Mutations in a minibinder against regulatory protein RecX

Target, RecX from Gammaproteobacteria: MSADAAQLAKDIRRSAMDLLARREHGFTELTRKLAGRFPQELVIEALIRLREERLQSDDRFVESYVYSRQQRGYGPVRIKSELFQKGIDSELIGQYLLEQDDHWDELAKEVKERKFGASAPRDNKERARQTRFLAQRGFSMSQIYSSFSSS

Starting binder and first template: QPSEYSLEYVIILAKRKMNKDPKPDKNGIESTTIYANEDNYYDVKYNIDTKKFDVLKIGPDGNEYFEYDDN

Co-folded model of the target and the binder:
């Protein structure tokens, strides 16, 4: 390996570790961030090493991402779409994001109650308005309808 | 989680905690604890002036000291 290539590998590794020191990152996400500054093949080689060393992990990234987005009031339809766009395969997404889990109904109700109050929508116009908001947050229609119950 | 982390991973985790809530003491030392599990953890000290980490790995079978230079 030439002296220039060895220095470049060190620079790539340092830059990746600085990003990982801020938060977990997906492999594809890091590749995209670093490929703008460094040759992509060298970036991928460096990131494979970081993944082998467990300094980078898609599993940890997905777990952290799902938790963070839930805390911000986002539902599973949106979170799944966001993870897919970040290059995470659907099998891994499925491990951390169980769309039929009852806690999504509870979250949808909490988000609905915080934004609109506990009472069911007064009429069809209001129900449509609340449905559009919750759909944008990424809740399924089943979760949205469940959130309108005054239990 | 595994029963131990590499030193570099401990540094990454410590930086995340310190970056989120930096609290240096009167001597410029930031401190945090990184748990691999209930019985295996790392006491991490960071000198903001020298940019050096001191890491004490604590476990049931004994302790081990590491130094990491972030310069």
């Amino acid at each position: 390996m030439s002296a220039d290539a060895a220095q470049l590998a060190k620079d790539i590794r340092r830059s990746a570790m600085d990003l990982l020191a801020r938060r977990e990152h997906g492999f594809t996400e890091l590749t995209r961030k670093l490929a703008g500054r460094f040759p992509q093949e060298l970036v991928i080689e460096a990131l494979i090493r970081l993944r082998e060393e467990r300094l980078q992990s898609d599993d940890r990234f997905v777990e952290s991402y799902v938790y963070s987005r839930q805390q911000r009031g986002y539902g599973p339809v949106r979170i799944k779409s966001e993870l897919f766009q970040k290059g995470i395969d659907s099998e891994l997404i499925g491990q951390y994001l169980l769309e039929q889990d009852d806690h999504w109904d509870e979250l949808a109700k909490e988000v609905k109650e915080r934004k609109f109050g506990a009472s069911a929508p007064r009429d069809n116009k209001e129900r449509a308005r609340q449905t559009r908001f919750l759909a944008q947050r990424g809740f399924s229609m089943s979760q949205i309808y469940s959130s309108f119950s005054s239990s | 989680q595994p029963s131990e982390y590499s030193l570099e991973y401990v540094i990454i985790l410590a930086k995340r905690k310190m970056n989120k809530d930096p609290k240096p003491d009167k001597n410029g030392i930031e401190s945090t604890t990184i748990y691999a599990n209930e019985d295996n953890y790392y006491d991490v000290k960071y000198n903001i002036d020298t940019k050096k980490f001191d890491v004490l790995k604590i476990g049931p079978d004994g302790n081990e000291y590491f130094e990491y230079d972030d310069n």

All structures and changes in binding described here were predicted by computation, and none was measured.

Round 1 mutated binder glutamate 8 to phenylalanine and isoleucine 12 to valine, both in the first helix. Glu8 had formed a salt bridge with target Arg13 and touched Met17 and Leu55, while Ile12 lay against target Met17, Leu20 and Leu55. Predicted affinity was reduced. The variant could not be placed reliably, but losing a charge pair and shrinking a hydrophobic side chain could each have contributed.

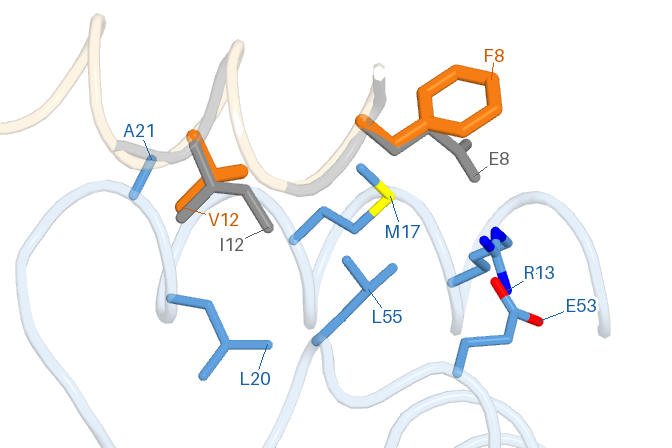
Glu8 to Phe and Ile12 to Val laid onto the template's pose, with old side chains gray, new ones orange, and target Arg13, Met17, Leu20 and Leu55 blue. Each close-up shows one of several predicted models, with close polar atoms joined by dashes; the discussion ignores those that don't recur across predictions.

Round 2 changed binder tyrosine 9 to lysine and asparagine 71 to tyrosine. Tyr9 had packed against target Leu55 and Arg60, hydrogen bonding to the latter, while the terminal Asn71 only grazed target Arg14. Compared with the template, the variant lost predicted affinity. Its pose was uncertain, though a lysine near Arg60 would probably be repelled.

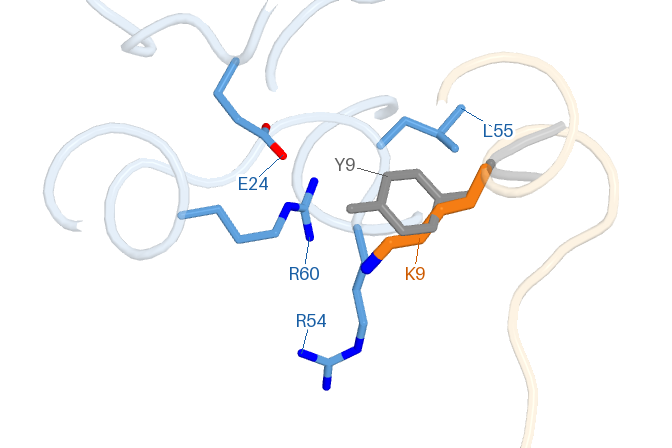
Tyr9 to Lys laid onto the template's pose, near target Glu24, Leu55 and Arg60.

Round 3 changed lysine 20 to glutamate and glutamate 38 to aspartate, in binder loops with no lasting target contact. The computed verdict was roughly neutral for binding, and the template was kept. No dependable pose emerged even here, so an uncertain pose alone did not imply a damaged contact.

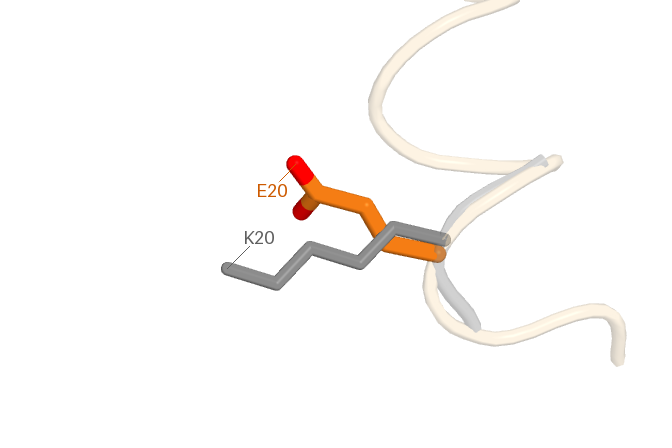
Lys20 to Glu, with no target residue close enough to draw.

Round 4 mutated binder arginine 16 to aspartate and asparagine 19 to tryptophan. Arg16, on the helix, had lain along target Ala21 through Glu24, with a salt bridge to Glu24 and a hydrogen bond to the Leu20 backbone. Asn19 had brushed target Ala21. With these mutations, recognition was predicted to deteriorate. The new contacts were unresolved, but aspartate would likely repel Glu24 and could not donate that hydrogen bond.

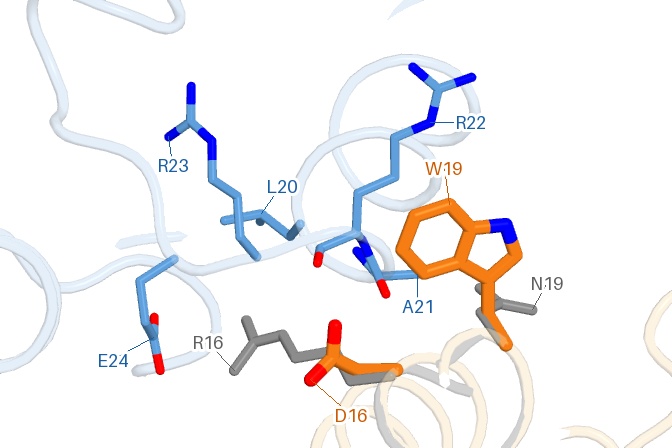
Arg16 to Asp and Asn19 to Trp laid onto the template's pose, beside target Leu20 through Glu24.

Round 5 changed binder glutamate 8 to aspartate and arginine 16 to tyrosine, replacing the salt bridge partners of target Arg13 and Glu24. The prediction was a worse binder. No pose was well defined. Aspartate kept the charge but may have lacked the reach, and neutral tyrosine could not form a salt bridge.

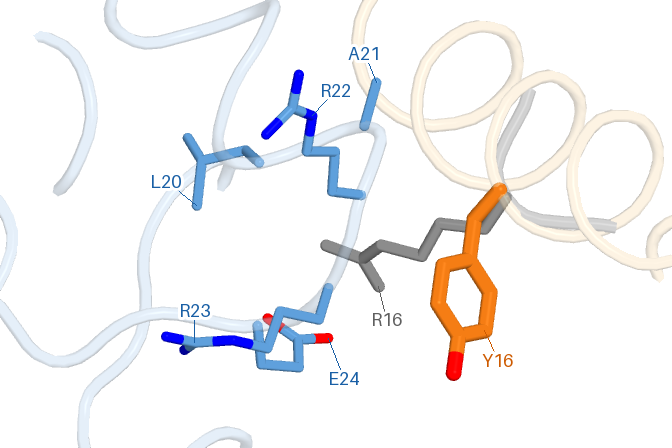
Arg16 to Tyr laid onto the template's pose, beside target Leu20 through Glu24.

Round 6 mutated binder tyrosine 9 to tryptophan and lysine 15 to phenylalanine. Tyr9 had contacted target Leu55 and Arg60, and Lys15, further along the helix, rested on target Ala21. Modelled affinity fell. The placement was unreliable, but the larger ring, lacking tyrosine's hydroxyl, may have suited Arg60 less well.

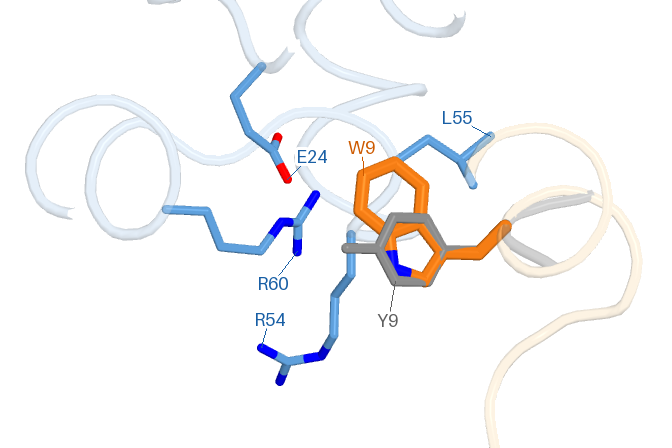
Tyr9 to Trp laid onto the template's pose, near target Glu24, Leu55 and Arg60.

Round 7 changed binder isoleucine 12 to leucine and leucine 56 to glutamine. Ile12 had sat on target Met17, Leu20 and Leu55, whereas Leu56, in the third strand, had no regular partner on the target. Against the template, this binder showed a large gain in predicted affinity and replaced it. Leu12 packed against target Leu20 and Ala21, Gln56 stayed out of contact, and binder Glu8 stopped touching target Met17. Leucine branches further from the backbone and favors helices, so it probably fitted this hydrophobic patch better, although the round did not separate the two mutations.

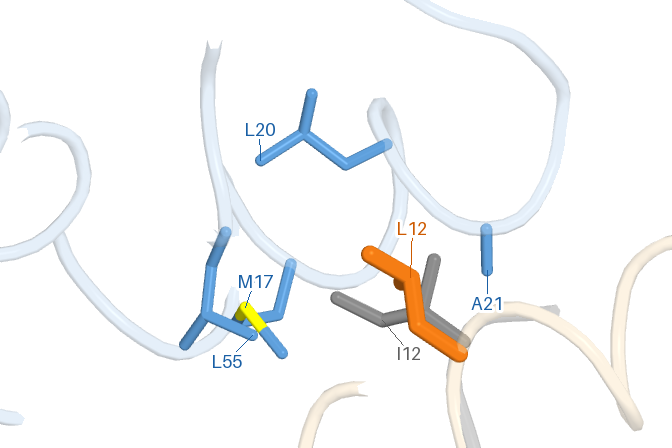
Ile12 to Leu among target Met17, Leu20, Ala21 and Leu55.

Round 8 changed binder lysine 17 to glycine, in the helix, and lysine 20 to arginine, in the following loop. Neither lysine had consistently touched the target. The pair was judged about neutral for predicted binding and was not kept. The new residues also stayed off the target, which probably explained the indifference.

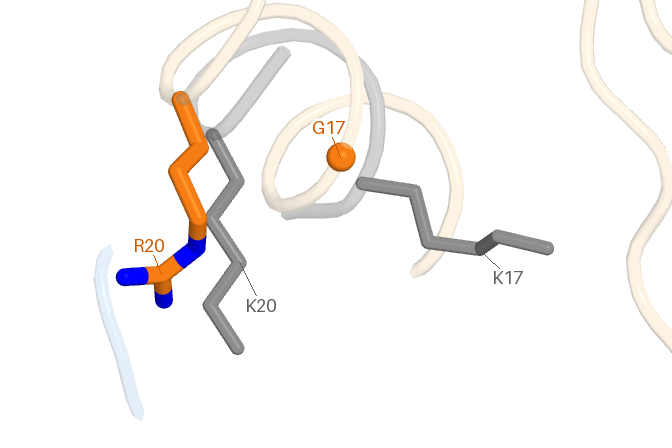
Lys17 to Gly and Lys20 to Arg, with no target residue near enough to show.

Round 9 mutated serine 6 to proline and asparagine 19 to arginine, in the loops flanking the binder's helix. The old residues had only skimmed target Leu55 and Ala21, respectively. With both mutations, recognition was expected to improve, and the variant became the template. Pro6 packed against target Arg54, while Arg19 sat near the like charge of target Arg22. Binder Tyr9 gained a hydrogen bond to target Glu24, and binder Glu8 and Arg16 picked up packing against target Met17 and Arg22. Tyr9 left target Leu55, and binder Asp70 lost a backbone hydrogen bond to target Arg14. Proline may have stiffened the start of the helix while adding contact, but neither mutation was tested alone.

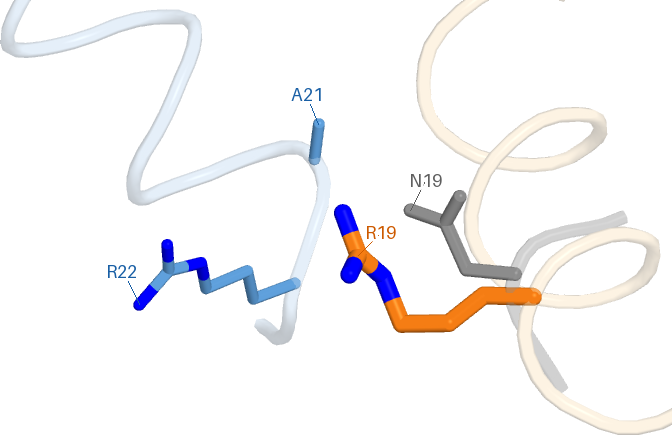
Asn19 to Arg beside target Ala21 and Arg22.

Round 10 changed binder lysine 20 to proline and glutamine 56 to lysine, both at positions without stable target contact. The result was a better predicted binder, carried forward as the template. Neither new residue engaged the target, so the contacts did not explain the gain.

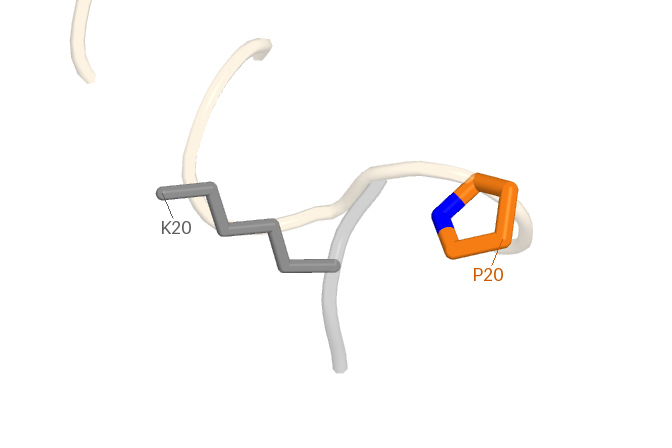
Lys20 to Pro, with the old binder laid onto the new pose and no target residue within drawing range.

Round 11 mutated binder aspartate 49 to lysine, in a loop, and lysine 57 to histidine, in the third strand. Both had lain outside the interface. Computed affinity was essentially unchanged, and the template stayed. The replacements made no lasting contacts either, suggesting that charge here mattered little.

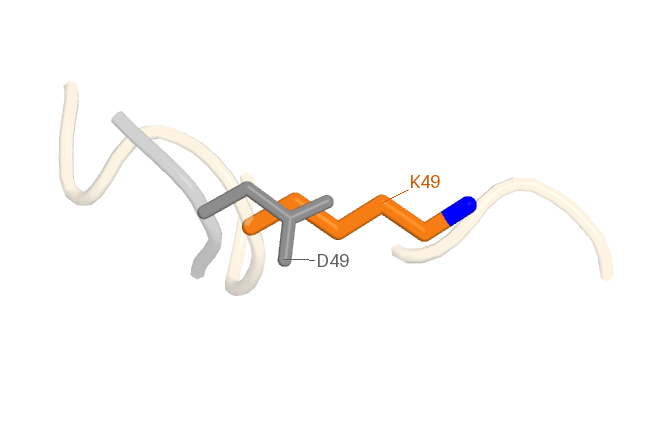
Asp49 to Lys, with no target residue close enough to appear.

Round 12 changed binder leucine 12 to valine and lysine 15 to glutamine. In this template, Leu12 had covered target Met17, Leu20, Ala21 and Leu55, and Lys15 also touched Ala21. Relative to the template, the variant showed a large loss of predicted affinity. It adopted a different pose, with Val12 just grazing Ala21 and Gln15 making no persistent contact. Valine was probably too short to span the patch, though losing Lys15 may have added to the cost.

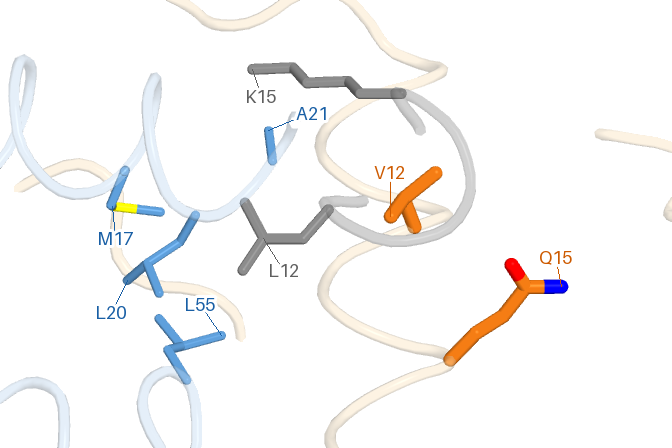
Leu12 to Val and Lys15 to Gln, with target Met17, Leu20, Ala21 and Leu55.

Round 13 mutated binder glutamate 8 to leucine and tyrosine 9 to glutamine. Glu8 had paired with target Arg13 and touched Met17 and Leu55, close to the like charge of Glu53. Tyr9 had hydrogen bonded to target Glu24 and Arg60. The computed verdict was strongly destabilizing for binding. No trustworthy pose remained. Any relief of repulsion from Glu53 was apparently outweighed by losing the salt bridge, the aromatic ring or both.

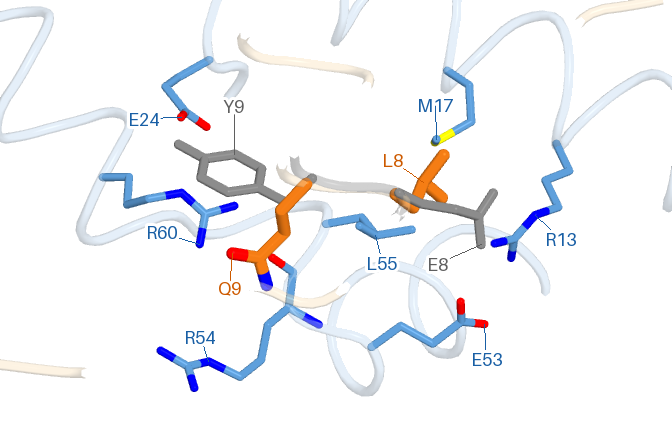
Glu8 to Leu and Tyr9 to Gln laid onto the template's pose, near target Arg13, Met17, Glu24, Glu53 and Arg60.

Round 14 changed binder proline 6 to tryptophan and arginine 16 to lysine. Pro6 had leaned on target Arg54, and Arg16 had bonded to target Glu24 and the Leu20 backbone. With this pair, recognition was predicted to deteriorate sharply. The binder's position was uncertain. Lysine kept the charge but may have been unable to hold both partners as arginine's forked tip did, and bulky tryptophan could also have been responsible.

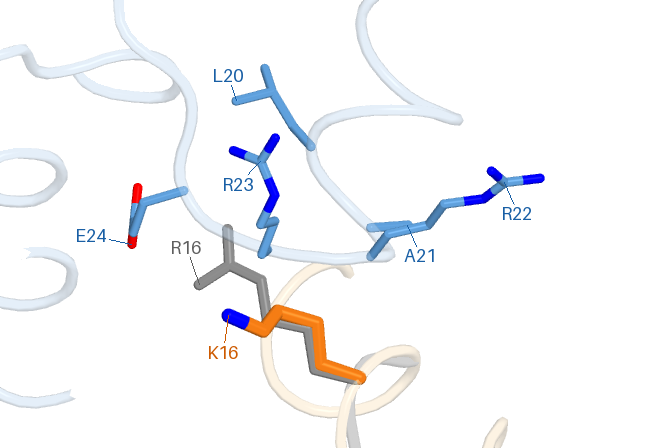
Arg16 to Lys laid onto the template's pose, beside target Leu20 through Glu24.

Round 15 mutated binder glutamate 8 to lysine and tyrosine 9 to leucine, replacing the partners of target Arg13, Glu24 and Arg60. The prediction was a far worse binder. New contacts could not be assigned, but lysine would probably repel Arg13, and leucine's side chain could form neither of tyrosine's hydrogen bonds.

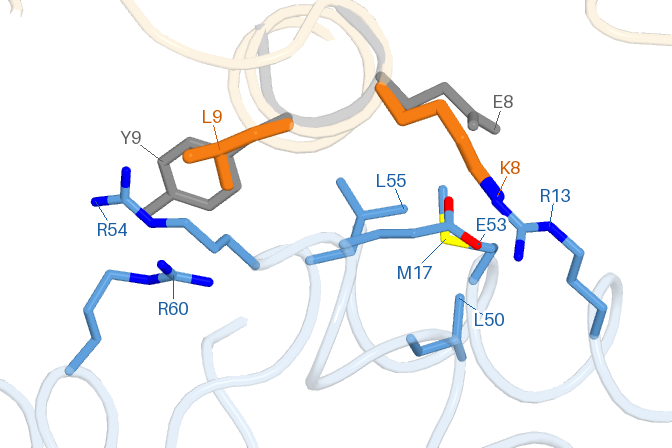
Glu8 to Lys and Tyr9 to Leu laid onto the template's pose, near target Arg13, Glu53, Leu55 and Arg60.

Round 16 changed binder proline 6 to methionine and tyrosine 9 to asparagine. Pro6 had touched target Arg54, and Tyr9 had linked target Glu24 and Arg60. Predicted affinity was greatly reduced. The pose shifted, leaving Met6 without a regular partner, Asn9 on target Ala21 and binder Leu13 on target Leu55. Binder Glu8 moved away from target Glu53 and Leu55, and binder Arg16 left Ala21. Asparagine was likely too short to reach tyrosine's partners, and the loss of proline may have helped the helix slip.

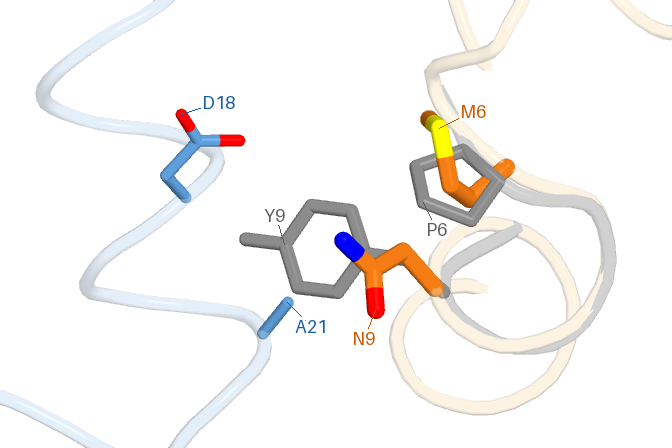
Tyr9 to Asn and Pro6 to Met with target Asp18 and Ala21, the old binder laid onto the new pose.

Round 17 mutated binder leucine 12 to isoleucine and arginine 19 to tyrosine. Leu12 had contacted target Met17, Leu20, Ala21 and Leu55, and Arg19 had packed against target Arg22 despite their shared charge. Compared with the template, the variant lost predicted affinity. Ile12 kept all of leucine's partners except Ala21, Tyr19 still lay on Arg22, and binder Tyr9 regained target Leu55. Together with round 7, this suggested that leucine's reach to Ala21 mattered, although both comparisons included a second mutation.

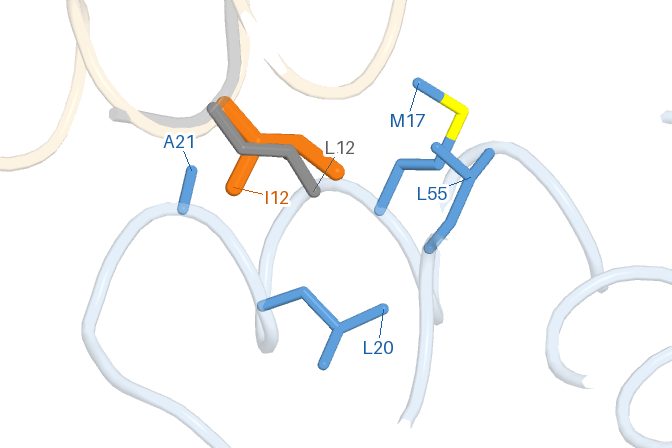
Leu12 to Ile among target Met17, Leu20, Ala21 and Leu55.

The best design was the template from round 10, predicted to bind far better than the start. It carried serine 6 to proline, isoleucine 12 to leucine, asparagine 19 to arginine, lysine 20 to proline and leucine 56 to lysine.

Its sequence was: QPSEYPLEYVILLAKRKMRPDPKPDKNGIESTTIYANEDNYYDVKYNIDTKKFDVKKIGPDGNEYFEYDDN

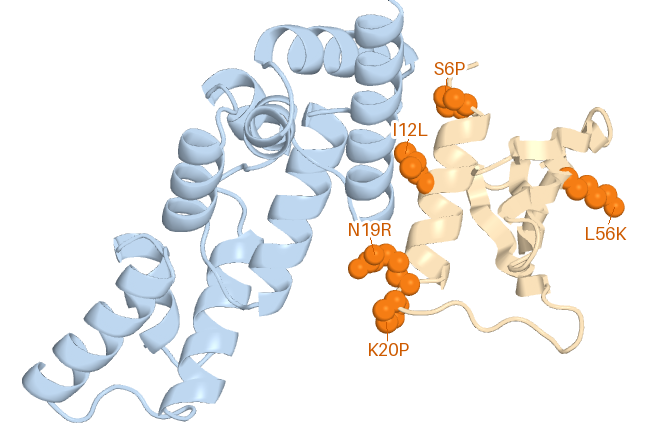
The final complex, with the target pale blue, the binder pale orange and side chains that differ from the start as orange spheres.

The predictions favored a binder helix with a hydrophobic center and polar anchors on either side. At the center, Leu12 covered target Met17, Leu20, Ala21 and Leu55, with binder Lys15 also resting on Ala21. The favored anchors were glutamate at position 8 for target Arg13, tyrosine at 9 for target Glu24 and Arg60, and arginine at 16 for target Glu24 and the Leu20 backbone. At the edges, binder Pro6 and Arg19 packed against target Arg54 and Arg22, and Asp70 again made its backbone hydrogen bond to target Arg14. Binder Pro20 and Lys56 were favored as a pair without steady contact.

As every mutation came paired with another, the cautions were inferences. The predictions argued against valine or isoleucine at position 12, reversed charges at 8 or 16, and giving up Pro6 or Tyr9. Even conservative replacements of the anchors, namely aspartate at 8, tryptophan at 9 and lysine at 16, appeared only in variants predicted to bind less well.